A methionine on a β-strand sits amid the binding site of the target, a FeoA-like domain protein from Marispirochaeta, with hydrophobic helix residues and arginines nearby.

Target sequence: MRHSDGNTMMTLRTPADLRTGRSCRVSALGKGRSFRARMVSLGIRPGAILTVVGGHGAGPRLLQVGPQRVMIGAEMVRHIFVTEEPYNE

Starting 94-residue minibinder: ESLEEKIESMSPEELIEFFEAYKEELKKRGLIEGVKPRPGDSSEDDDDDYGLYERTTVNVKSSSGKKERVTLWVYVSKDGKDIELLMRIRPLKQ

That methionine is M71, and the binder's third strand pairs with the target backbone there and at R69 and G73. All structures and effects on binding here are computed, not measured. Each mutant is a variant of the baseline, the best binder so far.

## Mutant 1

What does D47E do to predicted affinity?

Result: Nothing meaningful, so the baseline stays. Binder loop residue D47 hydrogen-bonds to the backbone of target G32, whereas glutamate only grazes target K31 and G32. That bond appears dispensable.

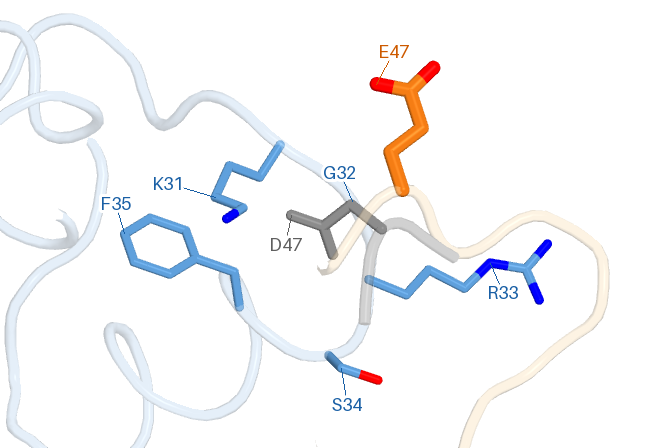
D47E near target K31 to F35, with the old side chain gray, the new orange and the target blue. These views use one predicted model apiece and draw its polar contacts as dashes; the text goes by what most predictions agree on, which may be fewer bonds.

## Mutant 2

Does F19L+E84L+R88Y strengthen, weaken or preserve binding?

Result: It weakens binding greatly, by this estimate. In the baseline, binder F19 rests on target M71, E84 on target E75 and M76, and R88 on target L42 and Q68. The mutant cannot be placed reliably, so its contacts offer no explanation.

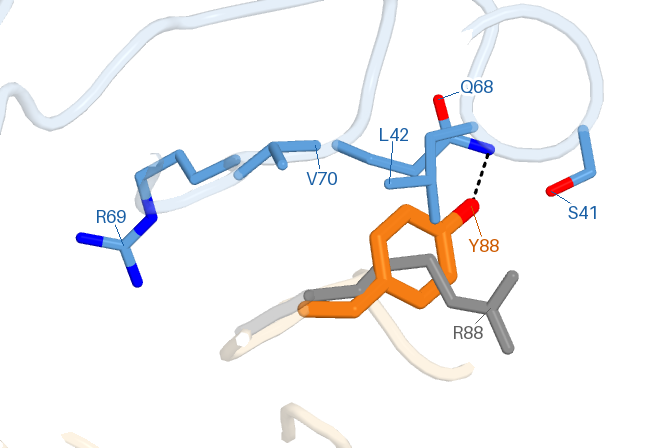
R88Y near target L42 and Q68.

## Mutant 3

Is L15F+L86W likely to hurt the interaction?

Result: Yes, it is predicted to. Binder position 15 still only brushes target M71. Tryptophan keeps leucine's contacts with target M39, L42, I72 and M76 and adds F35 and R38, but binder L85 loses its backbone bond to target G73. The bulky ring may pry the paired strands apart.

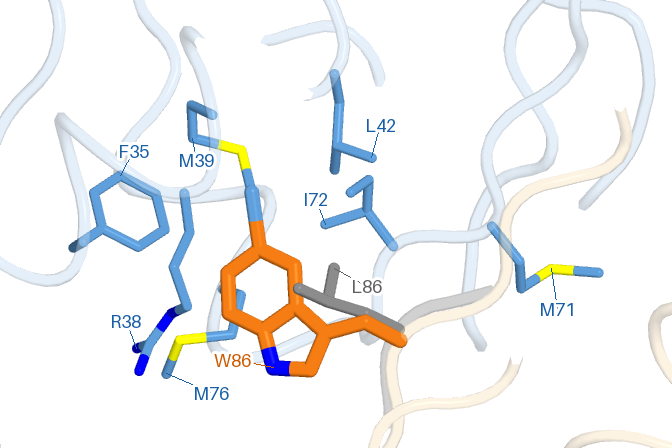
L86W among target F35, R38, M39, L42, I72 and M76.

## Mutant 4

Following L15E+E84Q, how does the binder compare with the baseline?

Result: It is predicted to bind worse. Binder E15 gains a salt bridge to target R69, and Q84, now uncharged, stays against target E75 and M76. Binder D46 loses its hydrogen bond to target S34, and D48 its packing there. Neither substitution can be blamed alone.

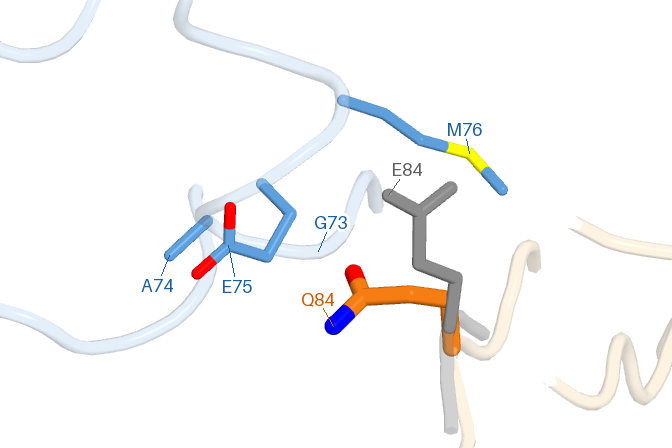
E84Q beside target G73 to M76.

## Mutant 5

What happens to affinity when R90T is introduced?

Result: Predicted affinity holds steady, and the baseline is unchanged. On the binder's third strand, threonine settles against target Q68, which arginine hardly reaches, while binder D46 loses its hydrogen bond to target S34.

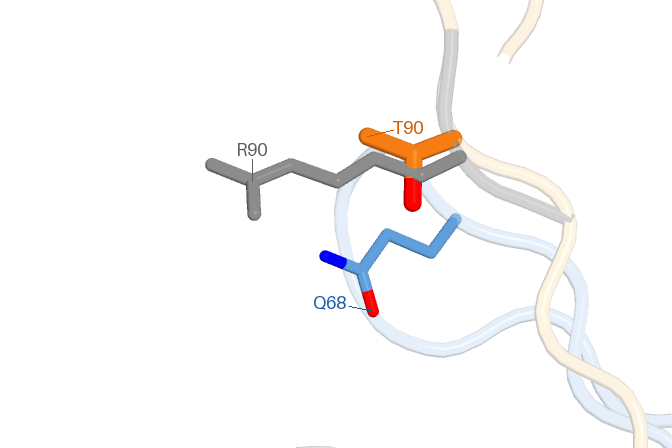
R90T beside target Q68.

## Mutant 6

Would L15R+L85M+L86I bind any differently from the baseline?

Result: Yes, more strongly in the model, and all three carry forward. Binder R15 remains at the fringe of target M71, and M85 keeps the backbone bond to target G73. Binder I86 touches target L42 and M76 but gives up M39 and I72, and binder E68 loses its salt bridge to target R69. The contacts do not explain the gain, though β-branched isoleucine may stabilize the strand.

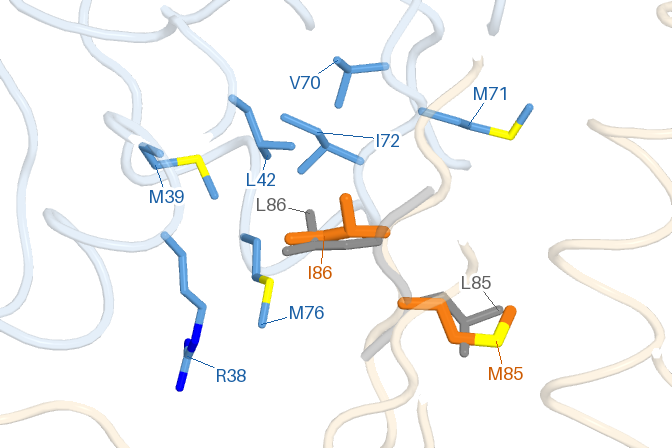
L85M+L86I near target M39, L42, I72 and M76.

## Mutant 7

What does E54D do to affinity?

Result: It raises predicted affinity and joins the baseline. Neither acid, on the binder's first strand, touches the target steadily, and binder F19 loses contact with target I72. The interface leaves this gain unexplained.

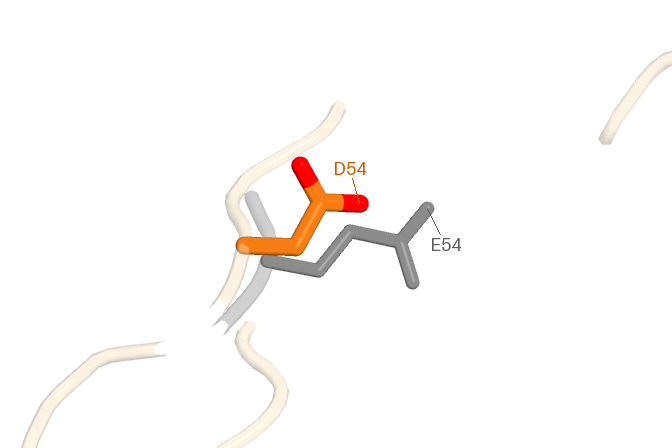
E54D, with no target residue close enough to draw.

## Mutant 8

What is the best estimate for R38S+M87L?

Result: Predicted binding weakens sharply. Binder loop position 38 has no lasting target contact either way, and L87 retains the backbone bond and packing with target M71. Elsewhere, binder D49 loses its salt bridge to target K31, and binder Y50 leaves target E75 and M76. Branched leucine may fit less well than flexible methionine, but its effect is not isolated.

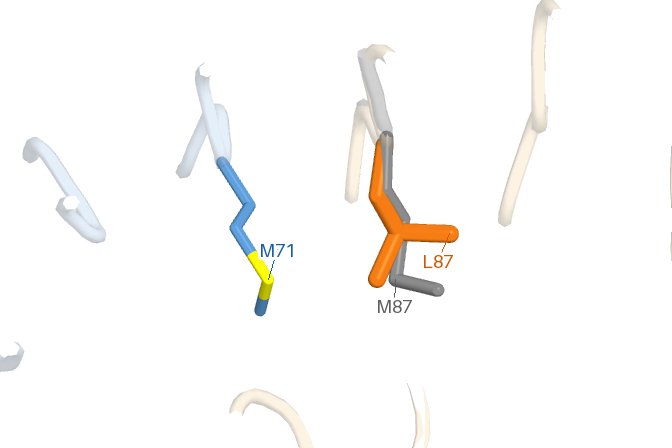
M87L against target M71.

## Mutant 9

Is Y75M+R88S likely to harm binding?

Result: Yes, the model expects it to. On the binder's second strand, M75 still lies against target R38 and M76. Serine, however, scarcely reaches target L42 and Q68, which the long arginine covers, suggesting that length matters here. Binder D48 and D49 also lose their salt bridges to target R38 and K31.

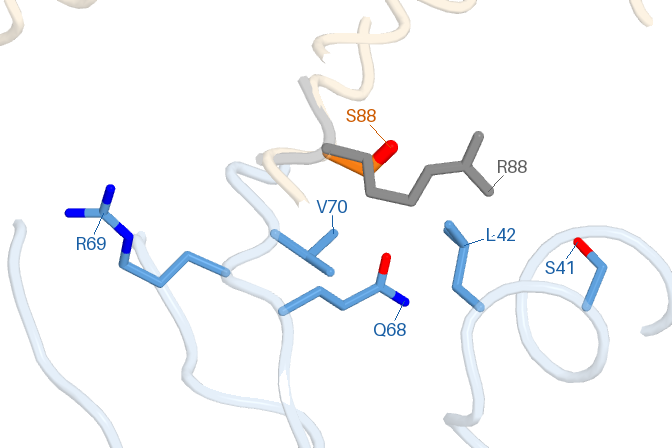
R88S near target L42 and Q68 to V70.

## Mutant 10

How does R38I+D49E+I89L compare with the baseline?

Result: It is predicted to bind far worse. Binder position 38 stays off the target, E49 keeps the salt bridge to target K31, and L89 adds packing to its backbone bond with target R69. These contacts explain little, although farther away binder Y50 leaves target E75 and E84 loses its bond to target A74.

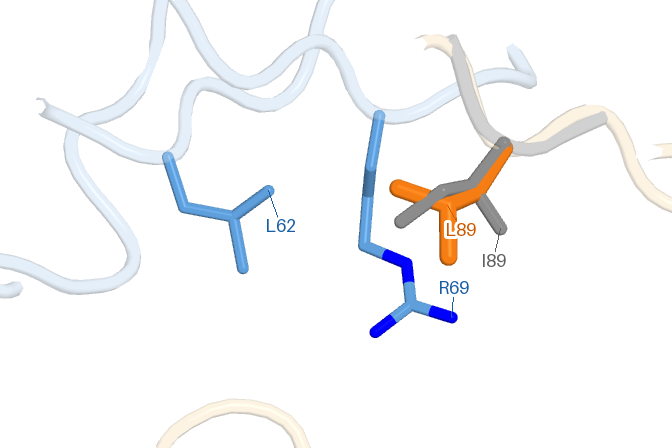
I89L near target L62 and R69.

## Mutant 11

What happens to affinity with E84R?

Result: Predicted affinity falls steeply. Binder E84 hydrogen-bonds to the backbone of target A74 and E75, at the start of a helix, where free amide groups generally welcome a negative charge. Arginine loses these bonds and brings positive charge near target K31, and the salt bridges from binder D48 and D49 disappear. This lone substitution suggests that the position needs an acid.

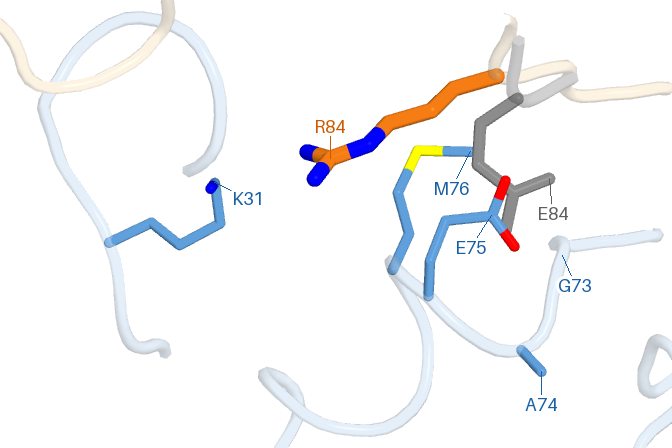
E84R near target K31 and G73 to M76.

## Mutant 12

Would E20Q+D46V change binding?

Result: Yes, modelled binding is weaker. Binder helix residue 20 nearly loses touch with target P60, and valine cannot make aspartate's side-chain hydrogen bond to target S34. Binder E84 also loses its bond to target A74. Mutant 5 tolerates losing the S34 bond, so that alone is probably not the cause.

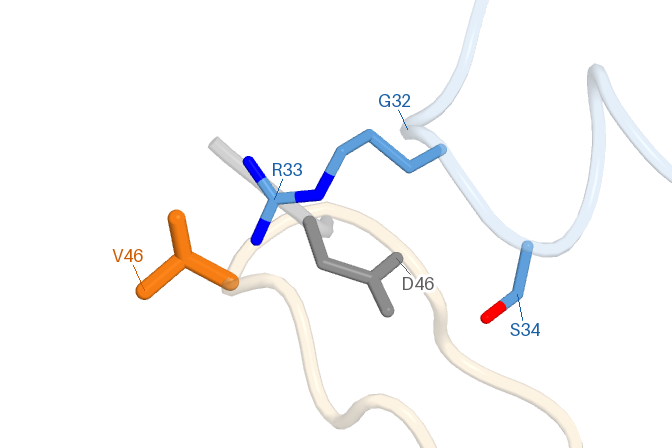
D46V near target G32, R33 and S34.

## Mutant 13

What does D47F+Y75Q+E84Y do to affinity?

Result: It lowers predicted affinity greatly. Binder F47 gains contact with target S34, F35 and M76, but Q75 lets go of target R38, and Y84 lacks the bonds to the target's A74 and E75 backbone. Added hydrophobic contact apparently cannot cover these losses.

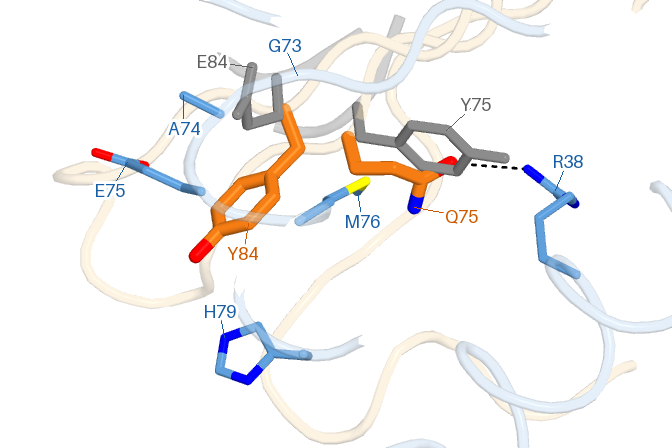
Y75Q+E84Y near target R38 and G73 to M76.

## Mutant 14

Does I16V+D46W+E84N strengthen, weaken or preserve binding?

Result: It weakens binding severely, by this estimate. The smaller binder V16 keeps target M71 but loses G54, while W46 holds target S34 through a backbone bond. Neutral N84 retains only target M76, again consistent with a need for negative charge. Binder D48 also loses its salt bridge to target R38.

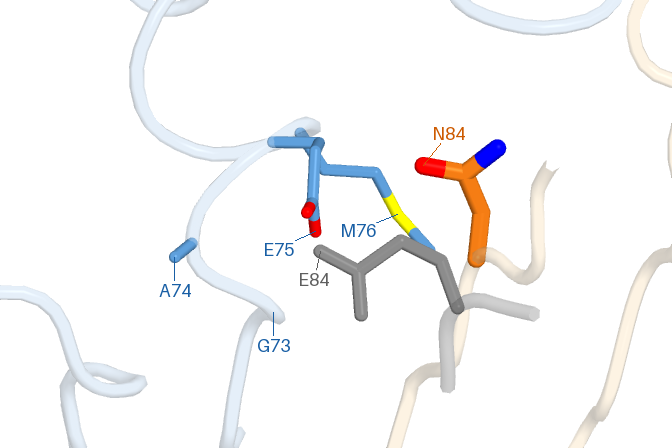
E84N beside target G73 to M76.

## Mutant 15

Is R15L+I16A+R88Q likely to hurt the interaction?

Result: Yes, according to the prediction. Binder position 15 stays peripheral, and Q88 keeps target L42 and Q68 while adding a hydrogen bond to the latter. Binder A16, like valine before it, loses target G54, making the smaller side chain a plausible but unproven cause.

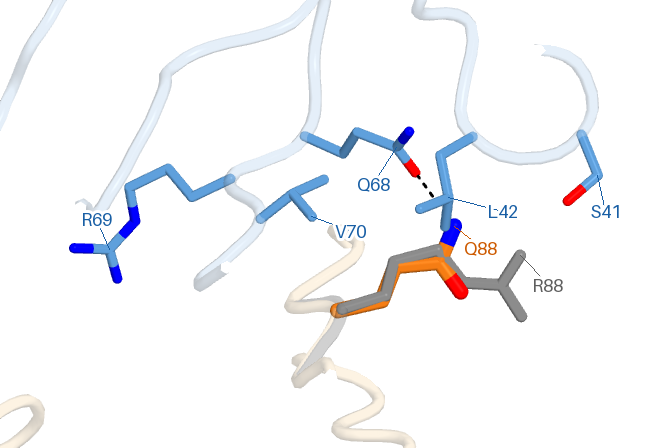
R88Q near target L42 and Q68.

## Mutant 16

Following R38F+Y75R+M87L, how does binding compare with the baseline?

Result: It is predicted to be far worse. In the baseline, binder R38 makes no steady contact, Y75 lies against target R38 and M76, and M87 against target M71. An arginine at 75 could repel target R38, but the mutant yields no trustworthy complex in which to check this.

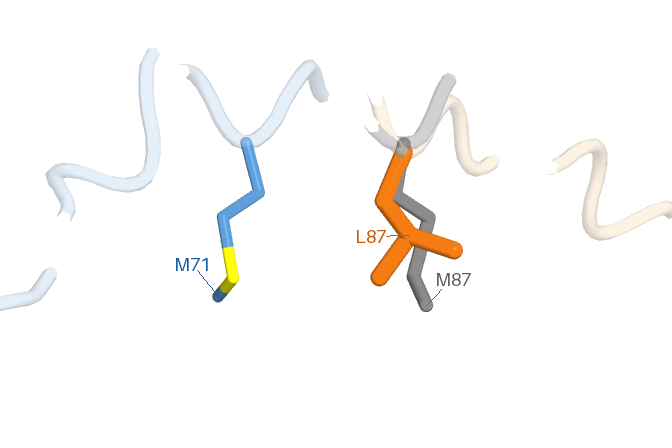
M87L near target M71.

## Mutant 17

What happens to affinity when P12D+E84D is introduced?

Result: Predicted affinity rises, and both substitutions are kept. Where proline only skims the surface, binder D12 sits against target L62 and forms a salt bridge with target R69. The shorter D84 bonds to the backbone of target M76 as well as A74 and E75, despite the nearby negative charge of E75. It may cap the helix better, but either substitution could supply the gain.

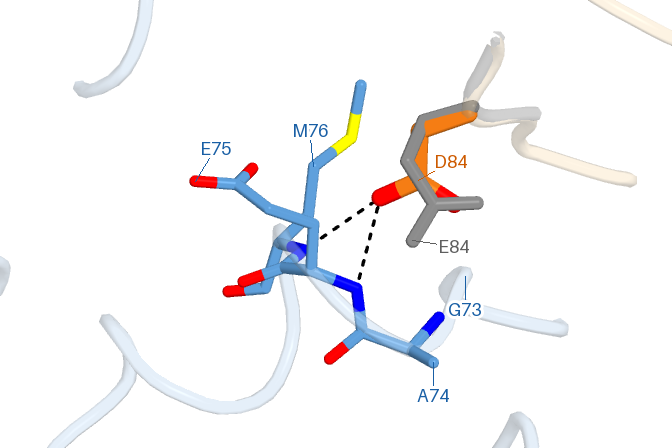
E84D beside target G73 to M76.

## What the predictions favor

The best design carries P12D+L15R+E54D+E84D+L85M+L86I. It has a confidently modelled interface and is predicted to bind far better than the start.

Final sequence: ESLEEKIESMSDEERIEFFEAYKEELKKRGLIEGVKPRPGDSSEDDDDDYGLYDRTTVNVKSSSGKKERVTLWVYVSKDGKDIDMIMRIRPLKQ

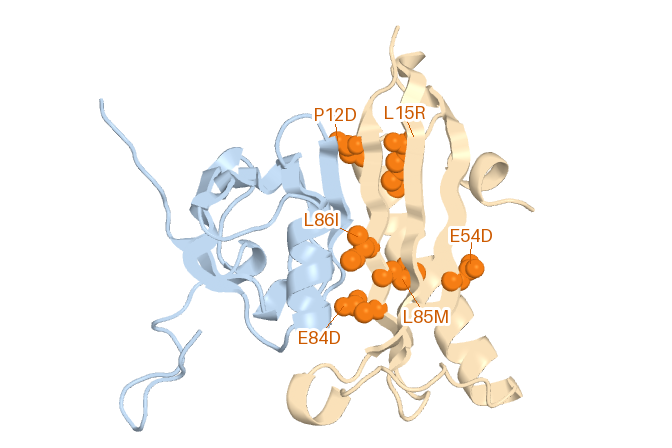
The final complex, with the target pale blue, the binder pale orange and substituted side chains as orange spheres.

The predictions favor a binder strand whose residues 85, 87 and 89 pair with the backbone of target G73, M71 and R69. Just before them, position 84 should be acidic, to meet the backbone of target A74 to M76. The best design places isoleucine at 86 and a long side chain at 88 against target L42, covers target M71 with I16, F19 and M87, and lays Y75 against target R38. Around this core, binder D12, D48 and E68 complement target R69, K31 and R38. Aspartate is also favored at binder position 54, for no evident reason.

The clearest thing to avoid is arginine at binder position 84. On the weaker evidence of combined substitutions, the predictions also disfavor neutral residues at 84, tryptophan at 86, leucine at 87, smaller residues at 16, and replacing binder R38, Y75 or R88.